A binder at this site on the DUF4433 domain-containing protein from Bacillales faced a chemically mixed surface. Aromatic and aliphatic side chains lay among histidines, arginines and aspartates, spread over strands, helices and loops. Covering such a surface means shielding its nonpolar parts from water while finding partners for any polar groups buried with them. All structures here, and all verdicts on whether a substitution helped or hurt binding, came from computation rather than measurement.

Target sequence: MLYHFSEDPSITRFVPRLHPSHPDQPPMIWAVDADHSPLYFFPRDCPRIAFWPGDTTSDEDRARYRQETAARMVIAVESRWLERIQEARLYRYHFSAEPFHCFDQGAGYYTSYVTVTPLKVEPVDNLLQRLIDHQVELRVTPSLFPLRDSLLRSTLHFSMIRMRNAK

Starting minibinder, 89 residues: RAREIVERARRSGARHVYVLFDPGQERAAERLARRLRREARRQGLPRPQVPVVDLLSDDAFGPDAIQSTRFPPGSVLVVIRTPSPAERR

Here is the predicted structure of the unmutated complex.
């Protein structure tokens, strides 16, 4: 089972689309696996940084991570977004995995080159509790940029989403 | 600055030095990239790859995300950020 998160409850079919920033890629639909779905427990435009130790993370960086947190993943957001996250309602679309191909197993991304009809859609709210249930540490910080700069100097794995909206 | 970054790449064995930039810093990032290539040549290093990357660009892992897996292991990443108002004064 693969997932797609949207603020729009009314999508009946997903049609492959070109992504202008990646013109060398064919039209596709993006989906995420269950283990990486917490990256999307946020309003669409919410800038966020997720990070975790990966298979290429140095022993030094892995030790530092474990010294600071017991979570399997840390996600940071800016303070100005906390209220919107608490109030947000999203819709989770469920896809059969069959039409999808693994694009990035480490980040949990899958793509389909054919139109997909969701198996179901359900509302998703109480996003902070869902992060807790997935053993994700949420950090609320005035600015994402110090963390971004630190992670870019490290060997930790990360995903930095919607950074154009960070301050 | 260029010398220190090149020395860091040499110590780590990096084949790539990525210069990442915030909005408005593209010209500064290109200038740093040119200095890095020149310094690497001065030190006799193999032709280093110094890609310049806009931090606002989408990538192949999602339309609006930058993933660490985009960069080869061992790459040196350098950020040209927009100064804060306090830093401008």
């Amino acid at each position: 089972m693969l997932y797609h998160f949207s603020e729009d409850p009314s999508i009946t079919r997903f049609v492959p689309r070109l992504h202008p920033s990646h013109p060398d890629q064919p039209p596709m639909i993006w989906a995420v696996d269950a283990d990486h779905s917490p990256l999307y427990f946020f309003p669409r435009d919410c800038p966020r940084i997720a990070f975790w130790p990966g298979d290429t993370t140095s022993d030094e960086d892995r030790a530092r991570y474990r010294q600071e947190t017991a979570a399997r993943m840390v996600i940071a957001v800016e303070s100005r977004w906390l209220e919107r996250i608490q109030e947000a309602r999203l819709y989770r679309y469920h896809f059969s995995a069959e039409p999808f191909h693994c694009f990035d197993q480490g980040a949990g991304y899958y793509t389909s080159y054919v139109t997909v009809t969701p198996l179901k859609v359900e509302p998703v709210d109480n996003l902070l509790q869902r992060l807790i249930d997935h053993q994700v540490e949420l950090r609320v910080t005035p600015s994402l940029f110090p963390l971004r700069d630190s992670l870019l100097r490290s060997t930790l794995h990360f995903s930095m989403i919607r950074m154009r909206n960070a301050k | 600055r260029a010398r220190e970054i090149v020395e860091r790449a040499r110590r780590s064995g990096a084949r790539h030095v990525y210069v990442l930039f915030d909005p408005g810093q593209e010209r500064a990032a290109e200038r740093l990239a040119r200095r890095l290539r020149r310094e690497a040549r001065r030190q006799g290093l193999p032709r280093p790859q110094v890609p310049v990357v806009d931090l606002l660009s989408d990538d192949a892992f999602g339309p609006d995300a930058i993933q660490s897996t985009r960069f080869p292991p061992g790459s040196v990443l350098v950020v040209i950020r927009t100064p804060s108002p306090a830093e401008r004064r």

## Variant 1: Phe71Val

Phe71Val, in a binder loop, was predicted to destabilize the complex relative to the starting design. It exchanged an aromatic ring for a small branched side chain, but neither design could be placed reliably on the target, so no contact explained the loss.

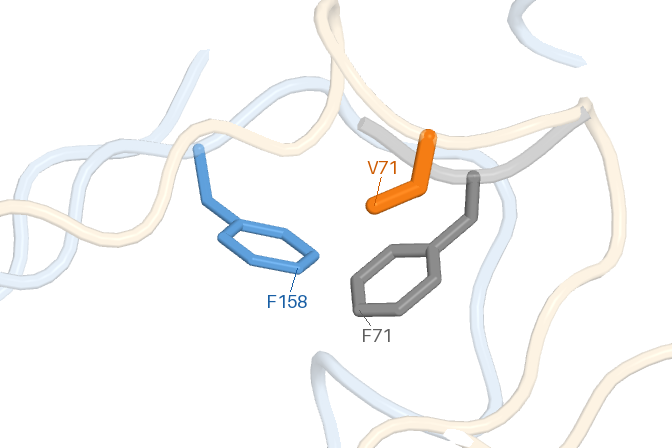
Phe71Val near target Phe158, with the old side chain in gray, the new one in orange and the target in blue. The close-ups each come from a single predicted structure, whose polar contacts are dashed; the text counts only contacts that most of the models share.

## Variant 2: Asp59Glu

The loop substitution Asp59Glu left predicted stability about the same. Glutamate kept the negative charge and added a methylene of reach. The binding mode remained uncertain, and the substitution was not retained.

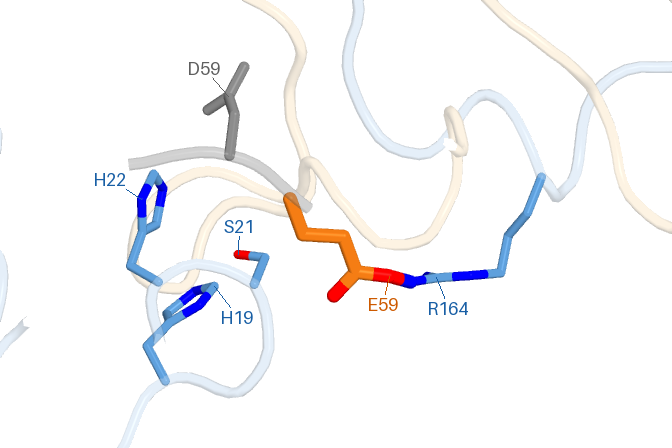
Asp59Glu with target His19, Ser21, His22 and Arg164.

## Variant 3: Ser68Phe

A less stable complex was predicted for Ser68Phe. A bulky ring replaced a small polar side chain in a binder loop, although without a dependable pose the cause could not be traced. The starting design remained the current lead.

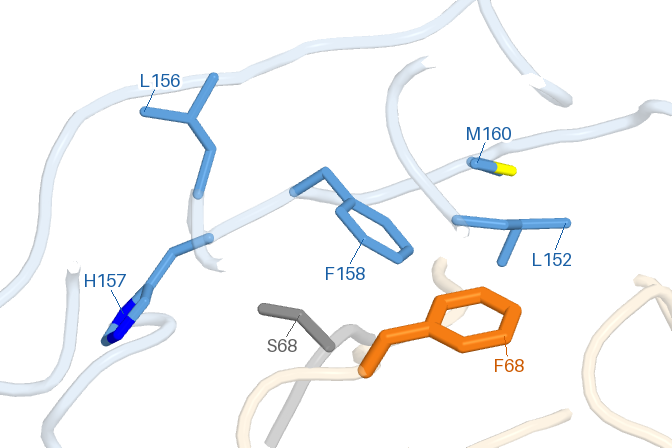
Ser68Phe among target Leu152, Leu156, His157, Phe158 and Met160.

## Variant 4: Gln67Arg

Gln67Arg, in the binder's third strand, was predicted to be roughly neutral. A long, positively charged side chain defined the binding mode no better than the original amide had, and glutamine stayed.

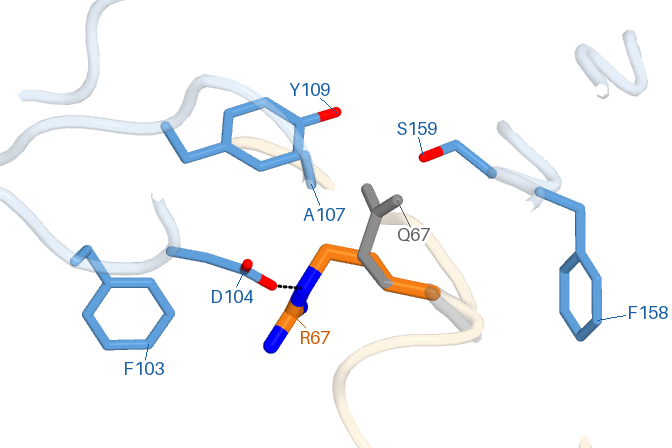
Gln67Arg with target residues including Asp104, Ala107, Tyr109 and Ser159.

## Variant 5: Gln67His

At the same position, Gln67His was predicted to stabilize the complex and became the current lead. The binder now took up a credible pose, with His67 resting against target Ala107, Tyr109 and Ser159 and hydrogen bonding to that serine. A compact imidazole offers both a flat face and polar nitrogens, which may have suited this patch better than the more flexible glutamine or arginine.

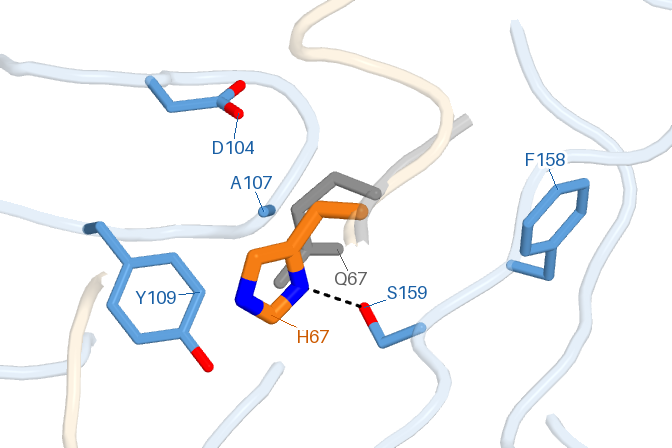
Gln67His with target residues including Ala107, Tyr109 and Ser159.

## Variant 6: Thr69Ser

Adding Thr69Ser was predicted to stabilize the complex further. Both versions of this loop residue hydrogen bonded to target Asp104 and lay against Gly106, so the contacts did not explain the gain. Removing the methyl group may have let the hydroxyl settle more easily. The current lead now carried His67 and Ser69.

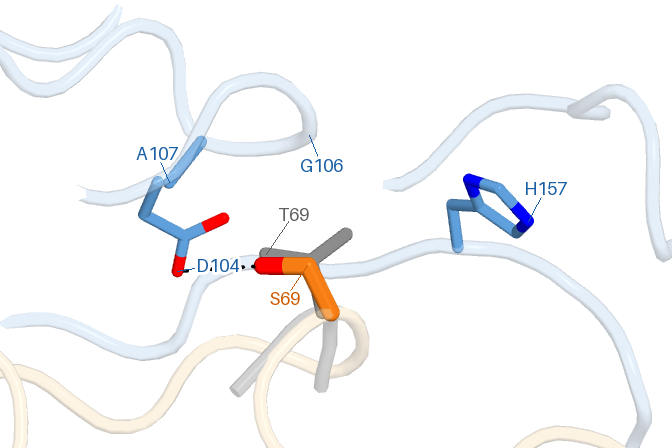
Thr69Ser beside target Asp104, Gly106, Ala107 and His157.

## Variant 7: Phe71Tyr

Phe71Tyr was predicted to destabilize the complex and was set aside. In the current lead, this loop phenylalanine grazed target Phe158, whereas tyrosine held no lasting contact. Binder Phe61 gained contact with target Met28, but this did not compensate. Since valine had also fared worse, position 71 appeared to prefer a ring without a polar substituent.

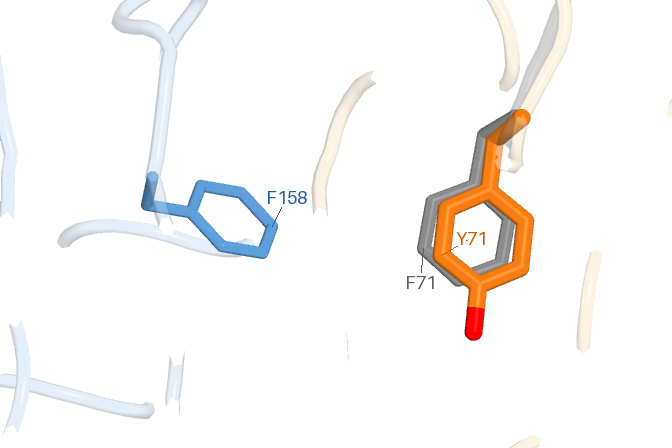
Phe71Tyr near target Phe158.

## Variant 8: Thr82Ser

Predicted stability was essentially unchanged by Thr82Ser. Neither loop residue engaged the target consistently, which probably explained why the methyl group mattered so little here. The current lead kept threonine.

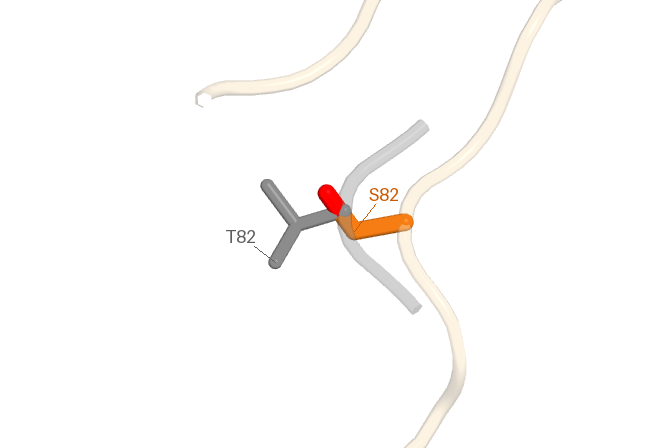
Thr82Ser, with no target residue near enough to be drawn.

## Variant 9: Leu56Glu

Leu56Glu was predicted to destabilize the complex. The binder's loop leucine had leaned on target Met163 and Arg164, and glutamate kept only the arginine contact. Although an acid might seem a natural partner for arginine, no salt bridge appeared. Nonpolar contact with the methionine was probably worth more, and leucine stayed.

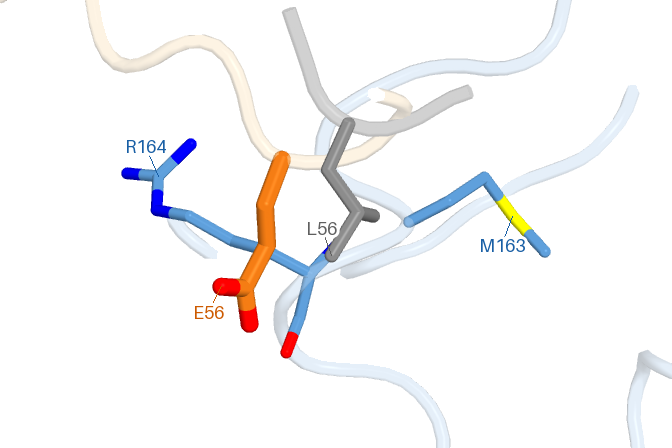
Leu56Glu beside target Met163 and Arg164.

## Variant 10: Arg70Leu

With Arg70Leu, predicted stability fell below that of the current lead. The loop arginine had only brushed target Asp104, yet with leucine the binder could no longer be positioned with confidence. So faint a contact did not readily account for this, though attraction between opposite charges may have contributed.

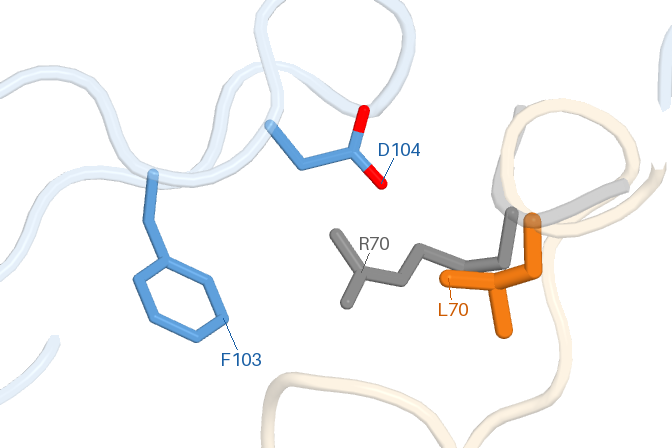
Arg70Leu near target Phe103 and Asp104.

## Variant 11: Arg70Ala

Arg70Ala was also predicted to destabilize the complex. Alanine made no persistent target contact, and binder Leu56 lost its packing against target Arg164. With both a large and a small nonpolar replacement faring worse, arginine's charge or polarity seemed useful, perhaps in supporting the overall pose. Arg70 was kept.

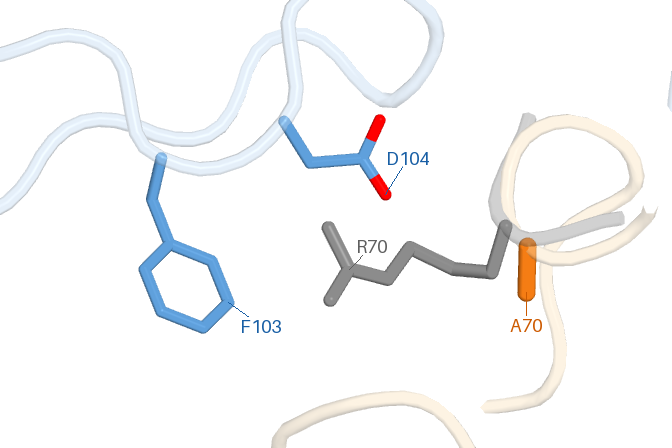
Arg70Ala near target Phe103 and Asp104.

## Variant 12: Ser68Leu

Ser68Leu was predicted to destabilize the complex severely. In the current lead, Ser68 nestled against target His157 and Phe158, hydrogen bonding to the Phe158 backbone through both its own backbone and its hydroxyl. The leucine variant had no reliable binding mode and was dropped. Like phenylalanine earlier, leucine removed the hydroxyl and added bulk where the chains probably ran too close to accept it.

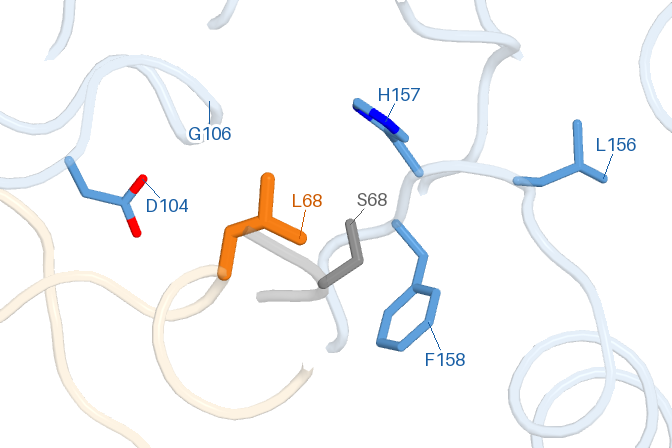
Ser68Leu laid onto the earlier design's pose, with target residues including Leu156, His157 and Phe158.

## Variant 13: Ser68Thr

The prediction for Ser68Thr was a less stable complex. Threonine preserved the hydrogen bonds to the target's Phe158 backbone and the contact with His157, but no longer packed against Phe158. Binder Pro73 also parted from target Thr56. A hydroxyl alone was apparently insufficient, and the extra methyl may have disturbed a close fit. Serine stayed.

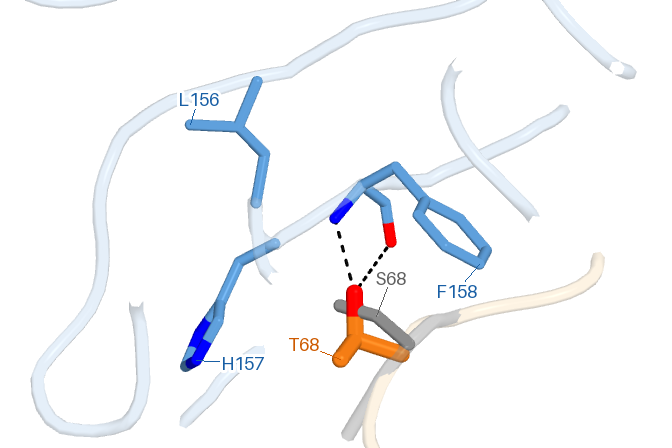
Ser68Thr beside target Leu156, His157 and Phe158.

## Variant 14: Leu77Val

Leu77Val, in the binder's fourth strand, was predicted to destabilize the complex and was not kept. Valine still reached target Leu152, but the binder shifted. Its Leu20 and Val79 left Leu152 and its Pro73 left Thr56, while binder Phe71, Val79 and Arg81 settled against target Phe158, Arg148 and Phe145, respectively. The longer leucine may have set the spacing that let a hydrophobic cluster close around Leu152.

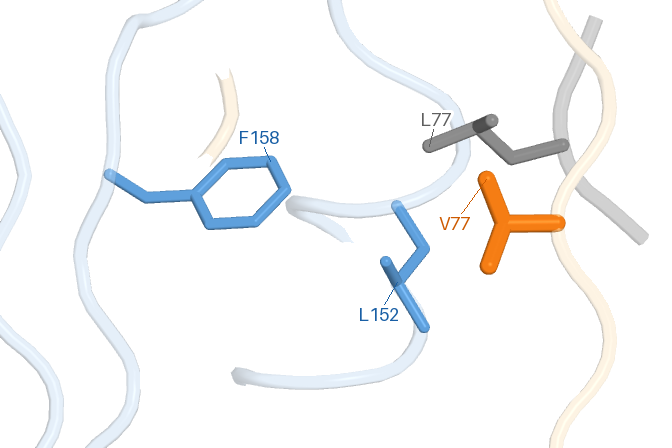
Leu77Val with target Leu152 and Phe158.

## Variant 15: Pro63Asn

Pro63Asn was predicted to stabilize the complex greatly. The loop proline had rested on target Tyr109, whereas asparagine hydrogen bonded to that tyrosine and lay against Trp30. Nearby, binder Asp58 gained a hydrogen bond to target Ser21, and binder Asp59 gained both packing and a hydrogen bond with Tyr109. The salt bridge from binder Asp64 to target Arg162 was lost.

Releasing proline's backbone constraint while adding an amide plausibly let the whole loop fit better. Asn63 joined His67 and Ser69 in the current lead.

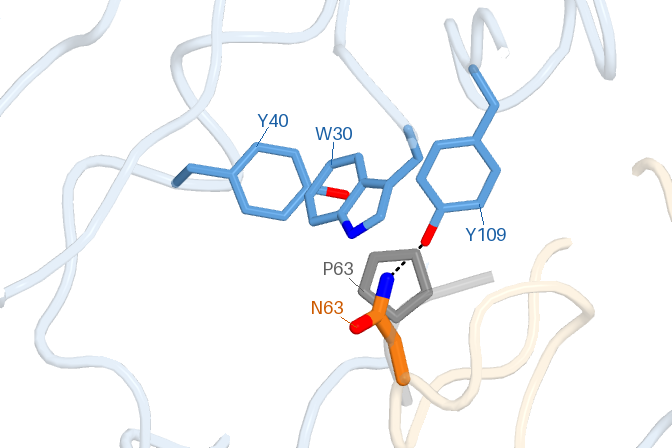
Pro63Asn with target Trp30, Tyr40 and Tyr109.

## Variant 16: Leu56Ala

Against this new lead, Leu56Ala was predicted to be destabilizing. The backbone hydrogen bond to target Arg164 survived, but packing against Met163 and Arg164 disappeared, as did the bond from binder Asp58 to target Ser21. Alanine and glutamate had both forfeited Met163, suggesting a need for a sizeable nonpolar side chain. Leucine was retained.

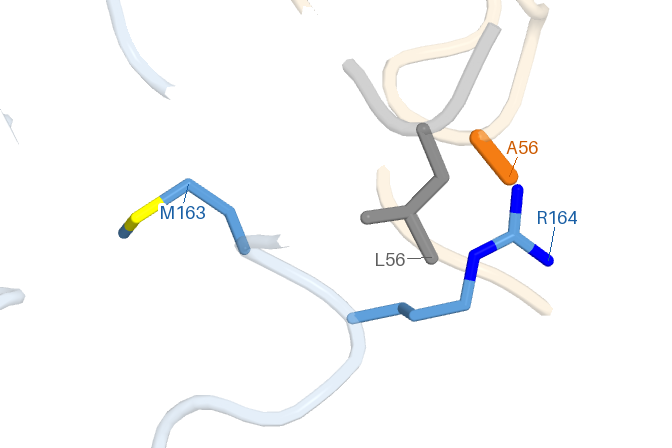
Leu56Ala beside target Met163 and Arg164.

## Variant 17: Ala60Asn

Ala60Asn was predicted to destabilize the complex. The loop alanine had touched target Phe103 and made a backbone hydrogen bond to Gln25. Asparagine instead hydrogen bonded to target Tyr40 and Tyr109 and pressed against the latter. Binder Phe61 gained contact with target His22, and binder Gly62 a backbone hydrogen bond to Arg162. However, binder Asp58 lost its bond to Ser21 and Asp59 its hold on Tyr109. The new amide seemed to compete for an already well-partnered tyrosine, and alanine stayed.

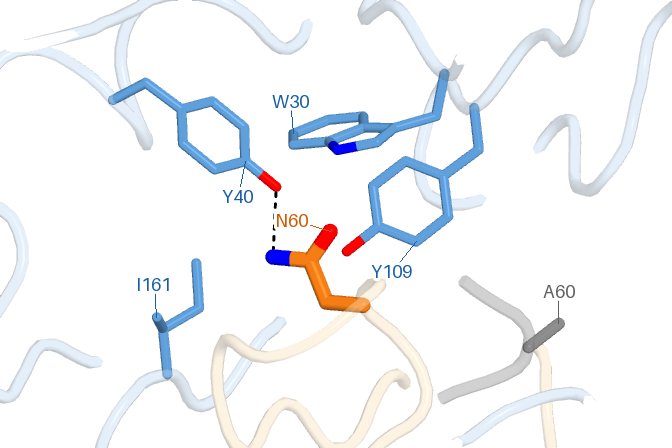
Ala60Asn, with the old binder laid onto the new pose, among target Trp30, Tyr40, Tyr109 and Ile161.

## The final design and what the target favored

The best design was variant 15, combining Pro63Asn, Gln67His and Thr69Ser. Its complex was predicted to be far more stable than that of the starting design, and its interface was modelled with confidence.

Final sequence: RAREIVERARRSGARHVYVLFDPGQERAAERLARRLRREARRQGLPRPQVPVVDLLSDDAFGNDAIHSSRFPPGSVLVVIRTPSPAERR

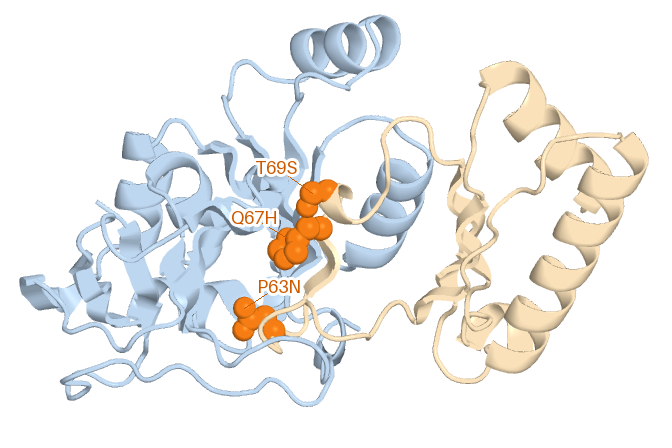
The whole final complex, with the target in pale blue, the binder in pale orange and side chains that differ from the start as orange spheres.

The predictions favored a binder that paired backbone to backbone with the target, joining binder Asp64, Ile66 and Ser68 to target Arg162, Met160 and Phe158, respectively. Along this stretch, compact polar side chains did best: histidine at 67, which finally hydrogen bonded to target Tyr109 and Ser159, and serine at both 68 and 69.

In the preceding loop, they favored asparagine at 63 beside target Trp30 and Tyr109, and a small alanine at 60. Binder Phe61 covered target Met28, Trp30, Phe103, Tyr109 and Thr111, while binder Asp22 and Asp64 formed salt bridges with target Arg148 and Arg164, though these binder positions were never varied. Leucine was preferred at 56, against target Met163 and Arg164, and at 77, where it surrounded target Leu152 together with binder Leu20 and Val79. Binder Arg70 and Phe71 were worth keeping despite their sparse contacts.

The predictions argued against adding bulk at 68, shortening either leucine, placing an acid at 56, or gaining hydrogen bonds at 60 at the expense of the network around target Tyr109.